Interviewer: A tryptophan sits among the loops of this site on peptide methionine sulfoxide reductase MsrB, and a 69-residue minibinder is modelled against it.

The target sequence is: MSNESDHAPTSDEEWRERLSDEEYRILREAGTEAPFSGEYVDHKDDGSYACAGCGAELFESGTKFESGCGWPSFYDVDDDRVETRTDTSHGMRRTEVLCANCGGHLGHVFEDGPEPTGKRYCINSVALEFDDE

The starting binder is: SFFEKLSEEEFKEILRINFKLAYGYIPPPKDEKDFEEWVEVVVKRAKKEGNKKVIEKFMKYFYKQYILR

Folding the sequences together gives this model.
Amino acid sequence: MSNESDHAPTSDEEWRERLSDEEYRILREAGTEAPFSGEYVDHKDDGSYACAGCGAELFESGTKFESGCGWPSFYDVDDDRVETRTDTSHGMRRTEVLCANCGGHLGHVFEDGPEPTGKRYCINSVALEFDDE
Amino acid sequence: SFFEKLSEEEFKEILRINFKLAYGYIPPPKDEKDFEEWVEVVVKRAKKEGNKKVIEKFMKYFYKQYILR
């Protein structure tokens, strides 16, 4: 349970005060952690993953799978927990995934995932906070 | 193995090639500084786990990319 204020920050200065430098770089500046570096890349415990910025629940351990790509991977998420947008930066067309509650950058979703969805949500560990149950 | 005989610079070059081959199937580095940091982080992991083990993780992923294309 987060002990932060009852509301998510609305300014860059509040986010900088709440977030570590790396959390800010990922969640607010749309950075990507180095592959294979994240806390949750090989993490397999039962539980849930919340947004490290605002505490909103995002992914369930039951959808996590080993993709080998170097980042935590999930094959599904409830539609109301994330938003997606087209990302044409860096000379490629990708689909960005954001926290629906605070707009924090989480990662990207690809269409090369396993059944039943065919999707691979490739998510930064730094953007997530695990909660065991 | 072949991977354990590589110099650090040779290993980095193999990593750079593999990142570029996977580029459309992974999130992008923000810029060249970020890309070089990724290479350095993977090298540090390889010093702990061995070059072969780290490259096998890459090759498992990239095998999917080569075969499915």
């Amino acid at each position: 349970m987060s002990n932060e204020s009852d509301h998510a920050p609305t300014s860059d200065e509040e986010w900088r005060e709440r977030l570590s430098d790396e959390e800010y770089r990922i969640l607010r500046e749309a950075g990507t952690e180095a592959p294979f570096s994240g806390e949750y890349v090989d993490h397999k415990d039962d539980g849930s993953y919340a947004c490290a910025g605002c505490g909103a629940e995002l992914f369930e351990s039951g959808t996590k799978f080993e993709s080998g790509c170097g980042w935590p991977s999930f094959y599904d998420v409830d539609d109301d927990r994330v938003e997606t947008r087209t990302d044409t930066s860096h000379g490629m067309r990708r689909t960005e995934v954001l926290c629906a509650n605070c707009g924090g950058h989480l990662g990207h979703v690809f269409e090369d995932g396993p059944e039943p969805t065919g999707k691979r949500y490739c998510i930064n560990s730094v953007a997530l906070e695990f909660d065991d149950e | 193995s072949f991977f354990e005989k590589l110099s650090e610079e040779e290993f980095k070059e193999i990593l750079r090639i593999n990142f570029k081959l996977a580029y459309g199937y992974i999130p992008p580095p923000k810029d060249e500084k970020d890309f070089e940091e990724w290479v350095e982080v993977v090298v540090k992991r390889a010093k702990k786990e061995g070059n072969k083990k780290v490259i096998e993780k890459f090759m498992k992923y990239f095998y999917k990319q080569y075969i499915l294309r």

How should I read the comparisons?

Designer: The structures and binding effects may be plausible, but all are computed and none is measured. Each variant is compared with the parent sequence, meaning the best design so far.

Interviewer: What happens with W38F/R45I, both in the binder's second helix?

Designer: It comes out behind in the prediction. Binder W38 hydrogen-bonds to the backbone of target T32 and rests against T32, A34, P35 and that tryptophan, W71. Binder R45 engages target F36 and forms a salt bridge with target D42. Neither replacement holds a steady contact, and the pose changes, so the start remains the parent.

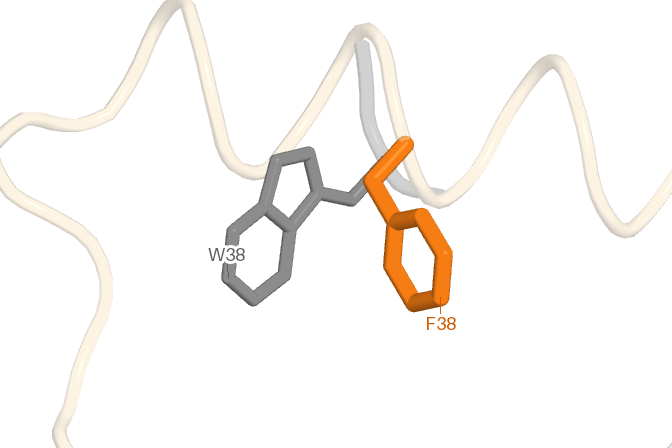
W38F is shown with the old binder overlaid on the new pose, old side chain gray and new orange; target residues, blue in close-ups, are too distant to appear. Throughout, dashed lines are the polar contacts of just the one model drawn; the text goes by what most predictions agree on, which may be fewer bonds.

Interviewer: And V42L/R45I, in the same helix?

Designer: That scores above the start and becomes the parent sequence. Binder position 42 only grazes target P35 either way, while I45 gives up the arginine's contacts. Elsewhere, binder K30 and W38 gain contacts with target E29 and E33, while Y23 loses its bond to target H90 and F58 leaves target F36. This trade doesn't clearly explain the gain.

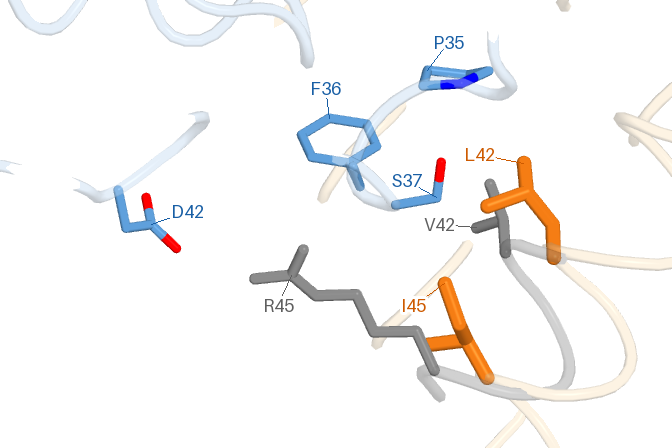
V42L/R45I is shown with target P35, F36, S37 and D42.

Interviewer: What about Y61F, in the third helix?

Designer: It is a predicted gain, and carries forward. The ring still lies against target G68 and C69, so the hydroxyl seems unnecessary there. Binder Y23 regains its hydrogen bond to the target's H90 backbone, and binder Q65 gains one to target D112.

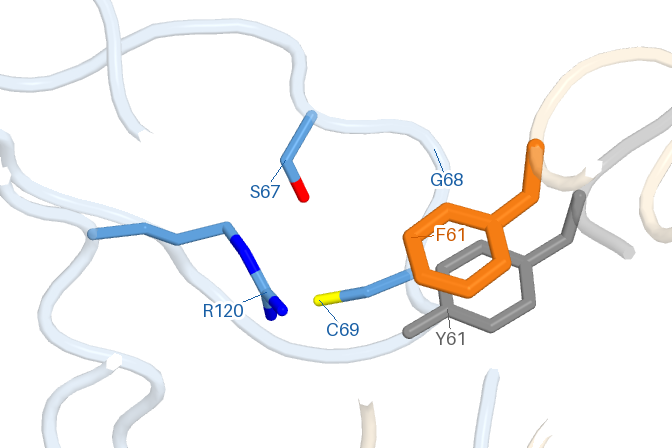
Y61F is shown with target S67, G68, C69 and R120.

Interviewer: How does Y23Q, in the first helix, fare?

Designer: It scores about level, so the parent stays. Glutamine loses the contacts with target H90, but still touches M92 and bonds through its backbone to R94. The aromatic ring appears dispensable.

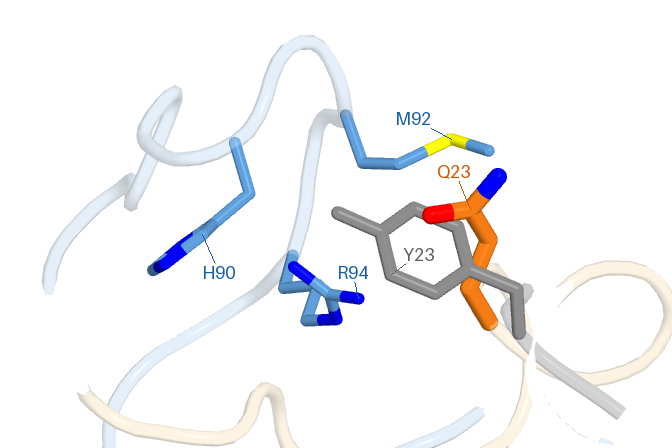
Y23Q appears beside target H90, M92 and R94.

Interviewer: What does W38V do?

Designer: It falls far behind in the prediction. Valine reaches target A34 and P35 but loses T32, E33 and W71, and its side chain cannot hydrogen-bond. Binder I26 also loses its backbone bond to target R94, and P27 leaves target T32. This single swap suggests that the large indole both fills the site and steadies the neighbouring binder loop.

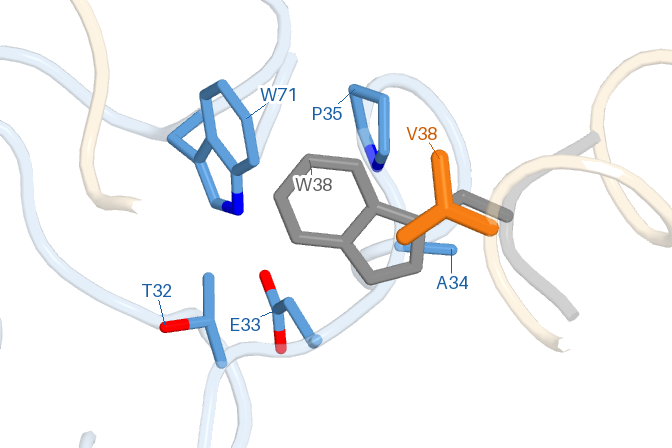
W38V is shown with target T32, E33, A34, P35 and W71.

Interviewer: And I26L/W38F, which also alters that loop?

Designer: By the model, it is less likely to bind. Binder L26 keeps isoleucine's contacts with target W71 and R94. F38 touches the same target residues as tryptophan but lacks the ring NH that bonds to the T32 backbone. That missing bond is a plausible cause, though the leucine may contribute.

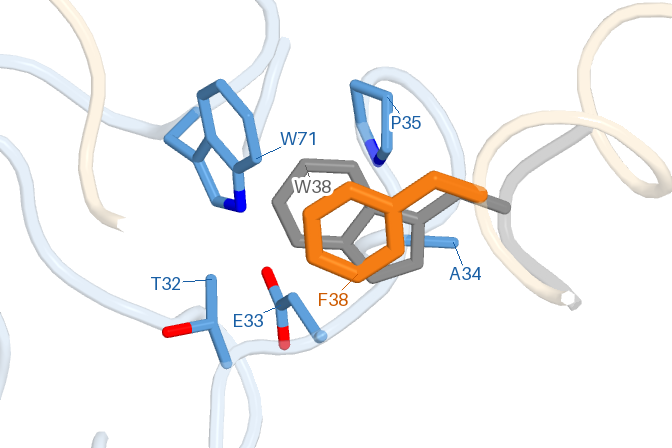
W38F appears among target T32, E33, A34, P35 and W71.

Interviewer: What about I26Y/P28Y, both in the loop?

Designer: That is a large predicted loss, and the binder can't be placed reliably. In the parent, I26 meets target W71 and R94, while P28 nestles against target H90, R94 and H108 and bonds through its backbone to T32. Two bulky rings may crowd the site, or losing proline may loosen the loop.

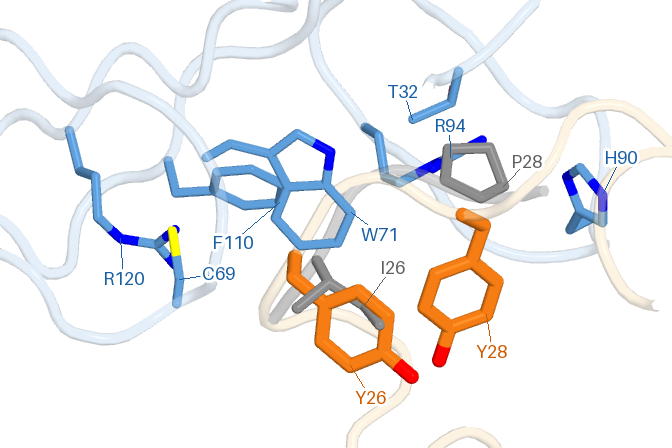
I26Y/P28Y is shown with target residues including T32, W71, H90 and R94.

Interviewer: How does D34E, in the second helix, compare?

Designer: It comes out ahead in the prediction and joins the parent sequence. Binder E34 keeps aspartate's salt bridge with target R25, and adds contact with G31 and T32 and a hydrogen bond to the T32 backbone. The extra methylene probably lets the same charge reach further along the target.

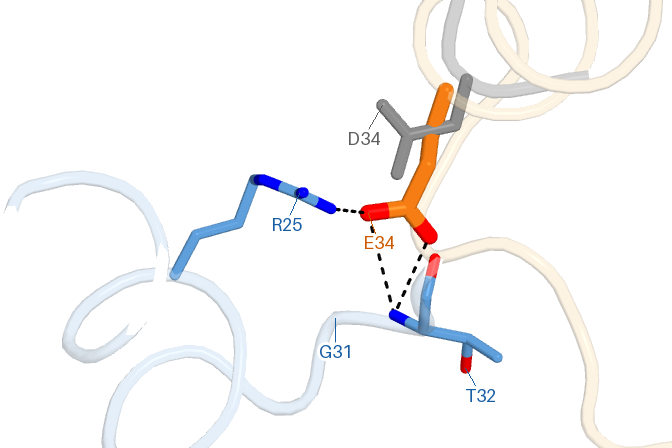
D34E appears beside target R25, G31 and T32.

Interviewer: And W38Y/F61R?

Designer: It is inferior by the score. Binder Y38 loses the bond to target T32 and the contact with E33. Binder R61 gains a salt bridge with target D112 and a bond to the S67 backbone, but leaves C69 and brings positive charge near R120. Repulsion may offset the new bonds, although either swap could be responsible.

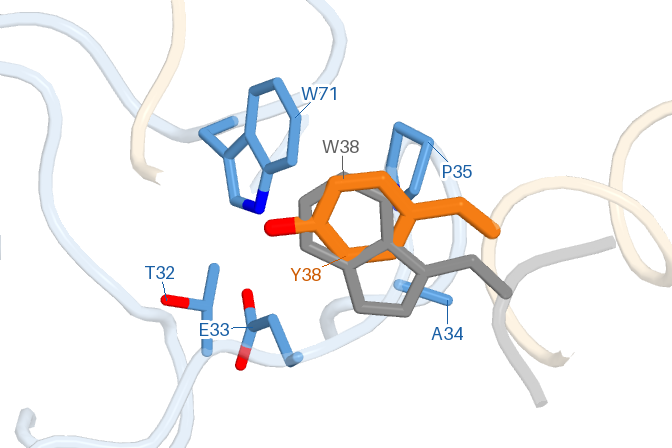
W38Y is shown with target T32, E33, A34, P35 and W71.

Interviewer: What comes of F19L/Y25F, in the first helix and the following loop?

Designer: The variant is more likely to bind, by the model, and both swaps carry forward. Binder L19 only brushes target P35, where phenylalanine makes fuller contact. F25 keeps the backbone bond to target R120, which needs no hydroxyl. The contacts don't explain the gain, and neither swap can take sole credit.

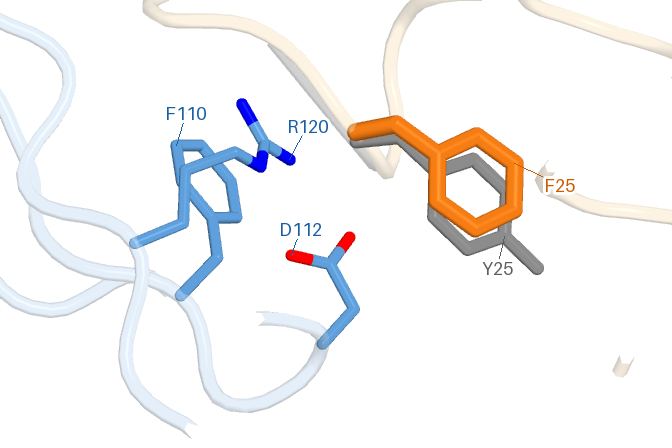
Y25F appears with target F110, D112 and R120.

Interviewer: What about L19Y/E34K?

Designer: It scores far below the parent. Binder Y19 restores contact with target P35, but K34 loses glutamate's hold on target G31 and T32 and puts a positive charge beside R25. Binder K30 also loses its salt bridge with target E29. Turning attraction into repulsion is the likeliest reason, though that swap isn't isolated.

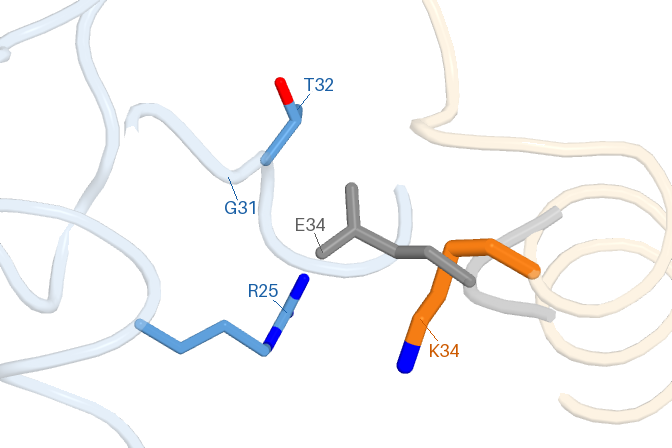
E34K is shown with target R25, G31 and T32.

Interviewer: And G24P, in the binder loop?

Designer: The prediction is essentially unchanged, and glycine stays. Glycine skims target M92 and F110, whereas proline sits more fully against M92. That added nonpolar contact seems to bring little.

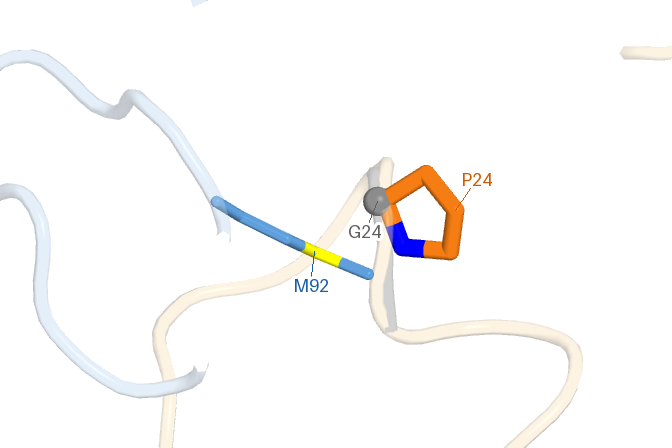
G24P appears beside target M92.

Interviewer: How does L19H/F25M do?

Designer: It comes out behind in the prediction. Binder H19 touches target P35, and M25 keeps the backbone bond to target R120. Elsewhere, binder P27 loses target H108 while F61 gains R120. A polar ring beside proline, or a more flexible side chain at 25, might be unfavorable, but the contacts offer no clear cause.

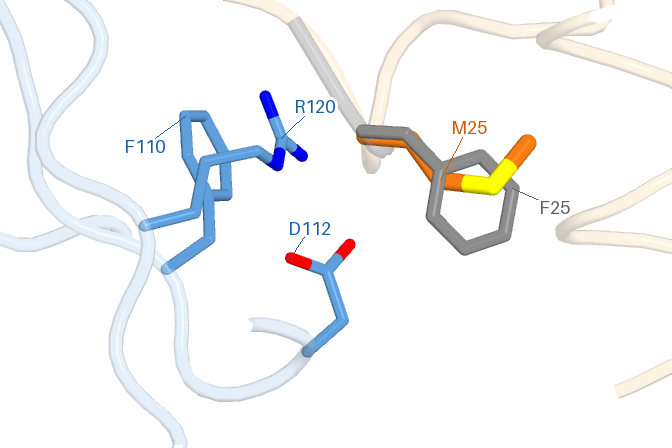
F25M is shown with target F110, D112 and R120.

Interviewer: What about S1N/G24P?

Designer: It roughly ties with the parent by the score and isn't kept. The binder's first residue has no lasting target contact as serine or asparagine, and P24 again leans on target M92, as it does in G24P alone.

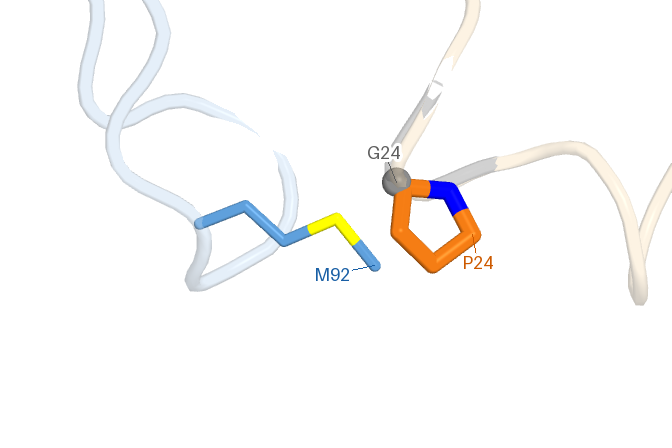
G24P is shown next to target M92.

Interviewer: And Y23Q on the current parent?

Designer: Again there is no clear predicted change, so tyrosine stays. Here both residues touch target M92 and make a backbone bond to R94. Glutamine can supply that same backbone, which probably helps explain the tolerance.

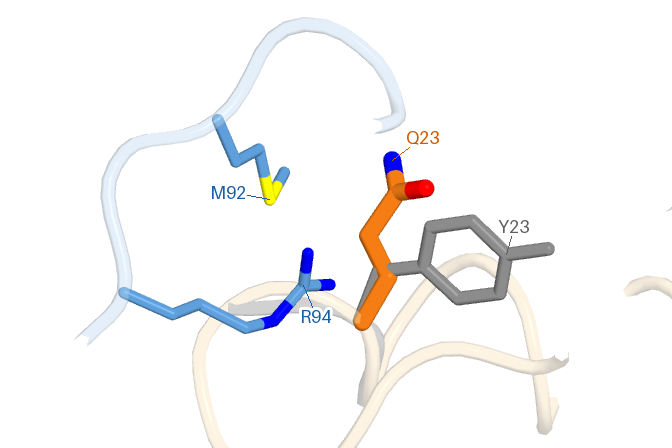
Y23Q appears with target M92 and R94.

Interviewer: What happens with K30R/F61L, in the loop and third helix?

Designer: It scores on a par with the parent, which stays. Binder R30 preserves lysine's contacts with target E29 and G31, including the E29 salt bridge, as suits another long, positive side chain. Binder L61 keeps target C69 but loses G68, so a smaller nonpolar group seems acceptable in this pairing.

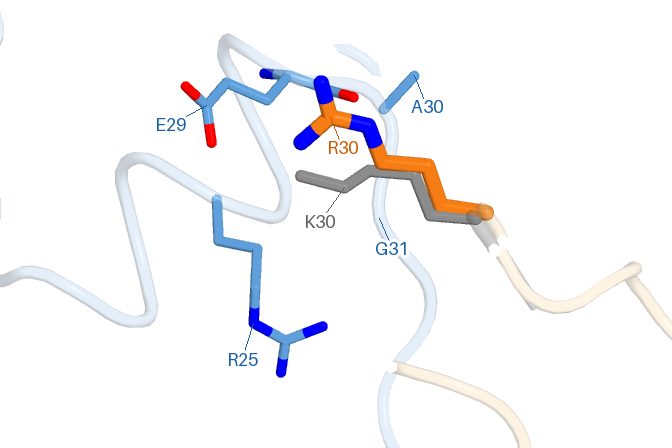
K30R is shown with target R25, E29, A30 and G31.

Interviewer: And E34I/V41N, both in the second helix?

Designer: That is a predicted loss. Binder I34 has no carboxylate, so the salt bridge to target R25 and the bond to T32 disappear. Binder K30 also parts from target E29. N41 still touches target A34, though a polar amide may suit that methyl group less well. The lost acid is the more visible suspect, but both swaps may matter.

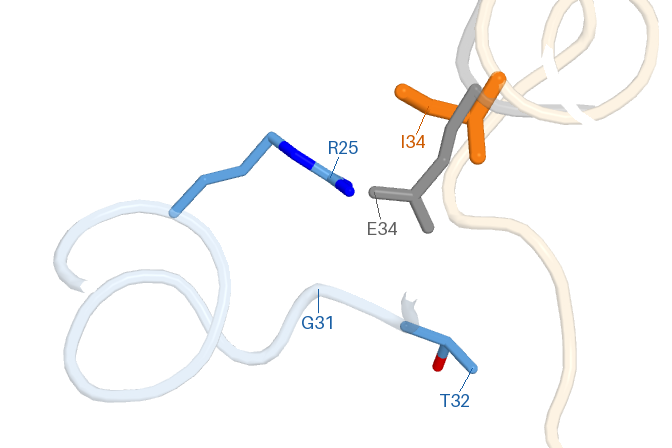
E34I appears beside target R25, G31 and T32.

Interviewer: How about P27F/W38H?

Designer: The model makes it far less likely to bind. Binder P27 fits among target T32, W71, H108, F110 and C122, while phenylalanine retains only T32 and H108. Binder H38 keeps the T32 hydrogen bond but loses target P35 and W71, and P28 loses its own backbone bond to T32. Keeping the bond at 38 apparently cannot make up for so much lost packing.

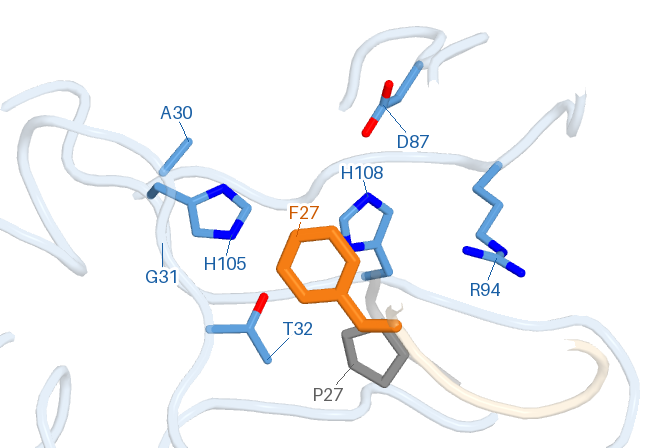
P27F is shown with target residues including T32, R94 and H108.

Interviewer: What does G24Y do?

Designer: It comes out about even in the prediction, and the parent stays. Tyrosine lies against target M92, as proline does, which suggests that this position has room for a side chain but gains little from one.

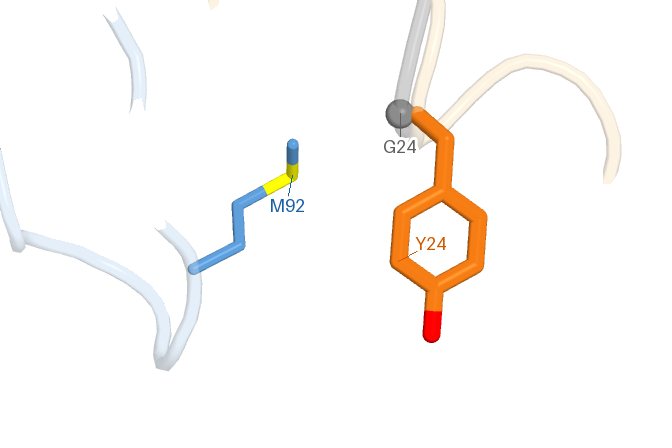
G24Y appears next to target M92.

Interviewer: Which design is best overall?

Designer: The one carrying F19L/Y25F/D34E/V42L/R45I/Y61F, which scores far above the start and has a confidently predicted interface.

Its sequence is: SFFEKLSEEEFKEILRINLKLAYGFIPPPKDEKEFEEWVEVLVKIAKKEGNKKVIEKFMKFFYKQYILR

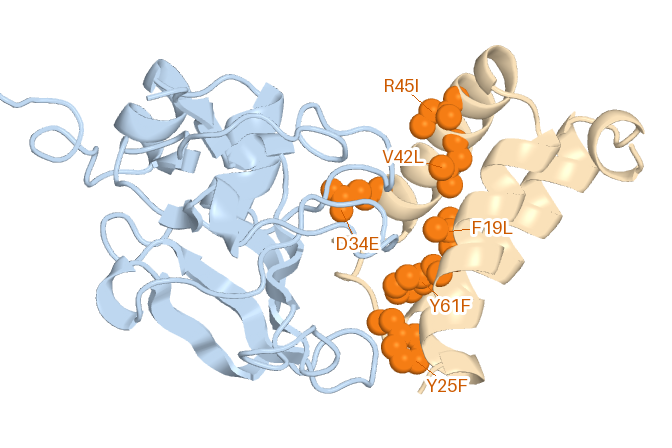
The whole final complex is shown with the target pale blue, the binder pale orange, and side chains that differ from the start as orange spheres.

Interviewer: So what does this target want from a binder?

Designer: The predictions favor tryptophan at binder position 38, where it spans the target surface from T32 to P35, meets W71 and donates a hydrogen bond. They favor glutamate at 34, long enough to reach both target R25 and the T32 backbone. They also favor keeping the binder's I26, P27 and P28, which fit against target W71, R94 and H108 in a loop that bonds mainly through its backbone.

Around that core, the best model has a positive residue at binder position 30 facing target E29, and phenylalanine at 61 against target G68 and C69. The binder's nonpolar V41, L42, I45 and F58 cover target A34, P35 and F36. Binder L19 and F25 are favored as a pair, while positions 23 and 24 tolerate the swaps tried.

The predictions argue most directly against shrinking W38. From paired swaps, they also caution against replacing the prolines at 27 or 28 with aromatic rings, removing the acid at 34, and placing positive charge beside target R25 or R120.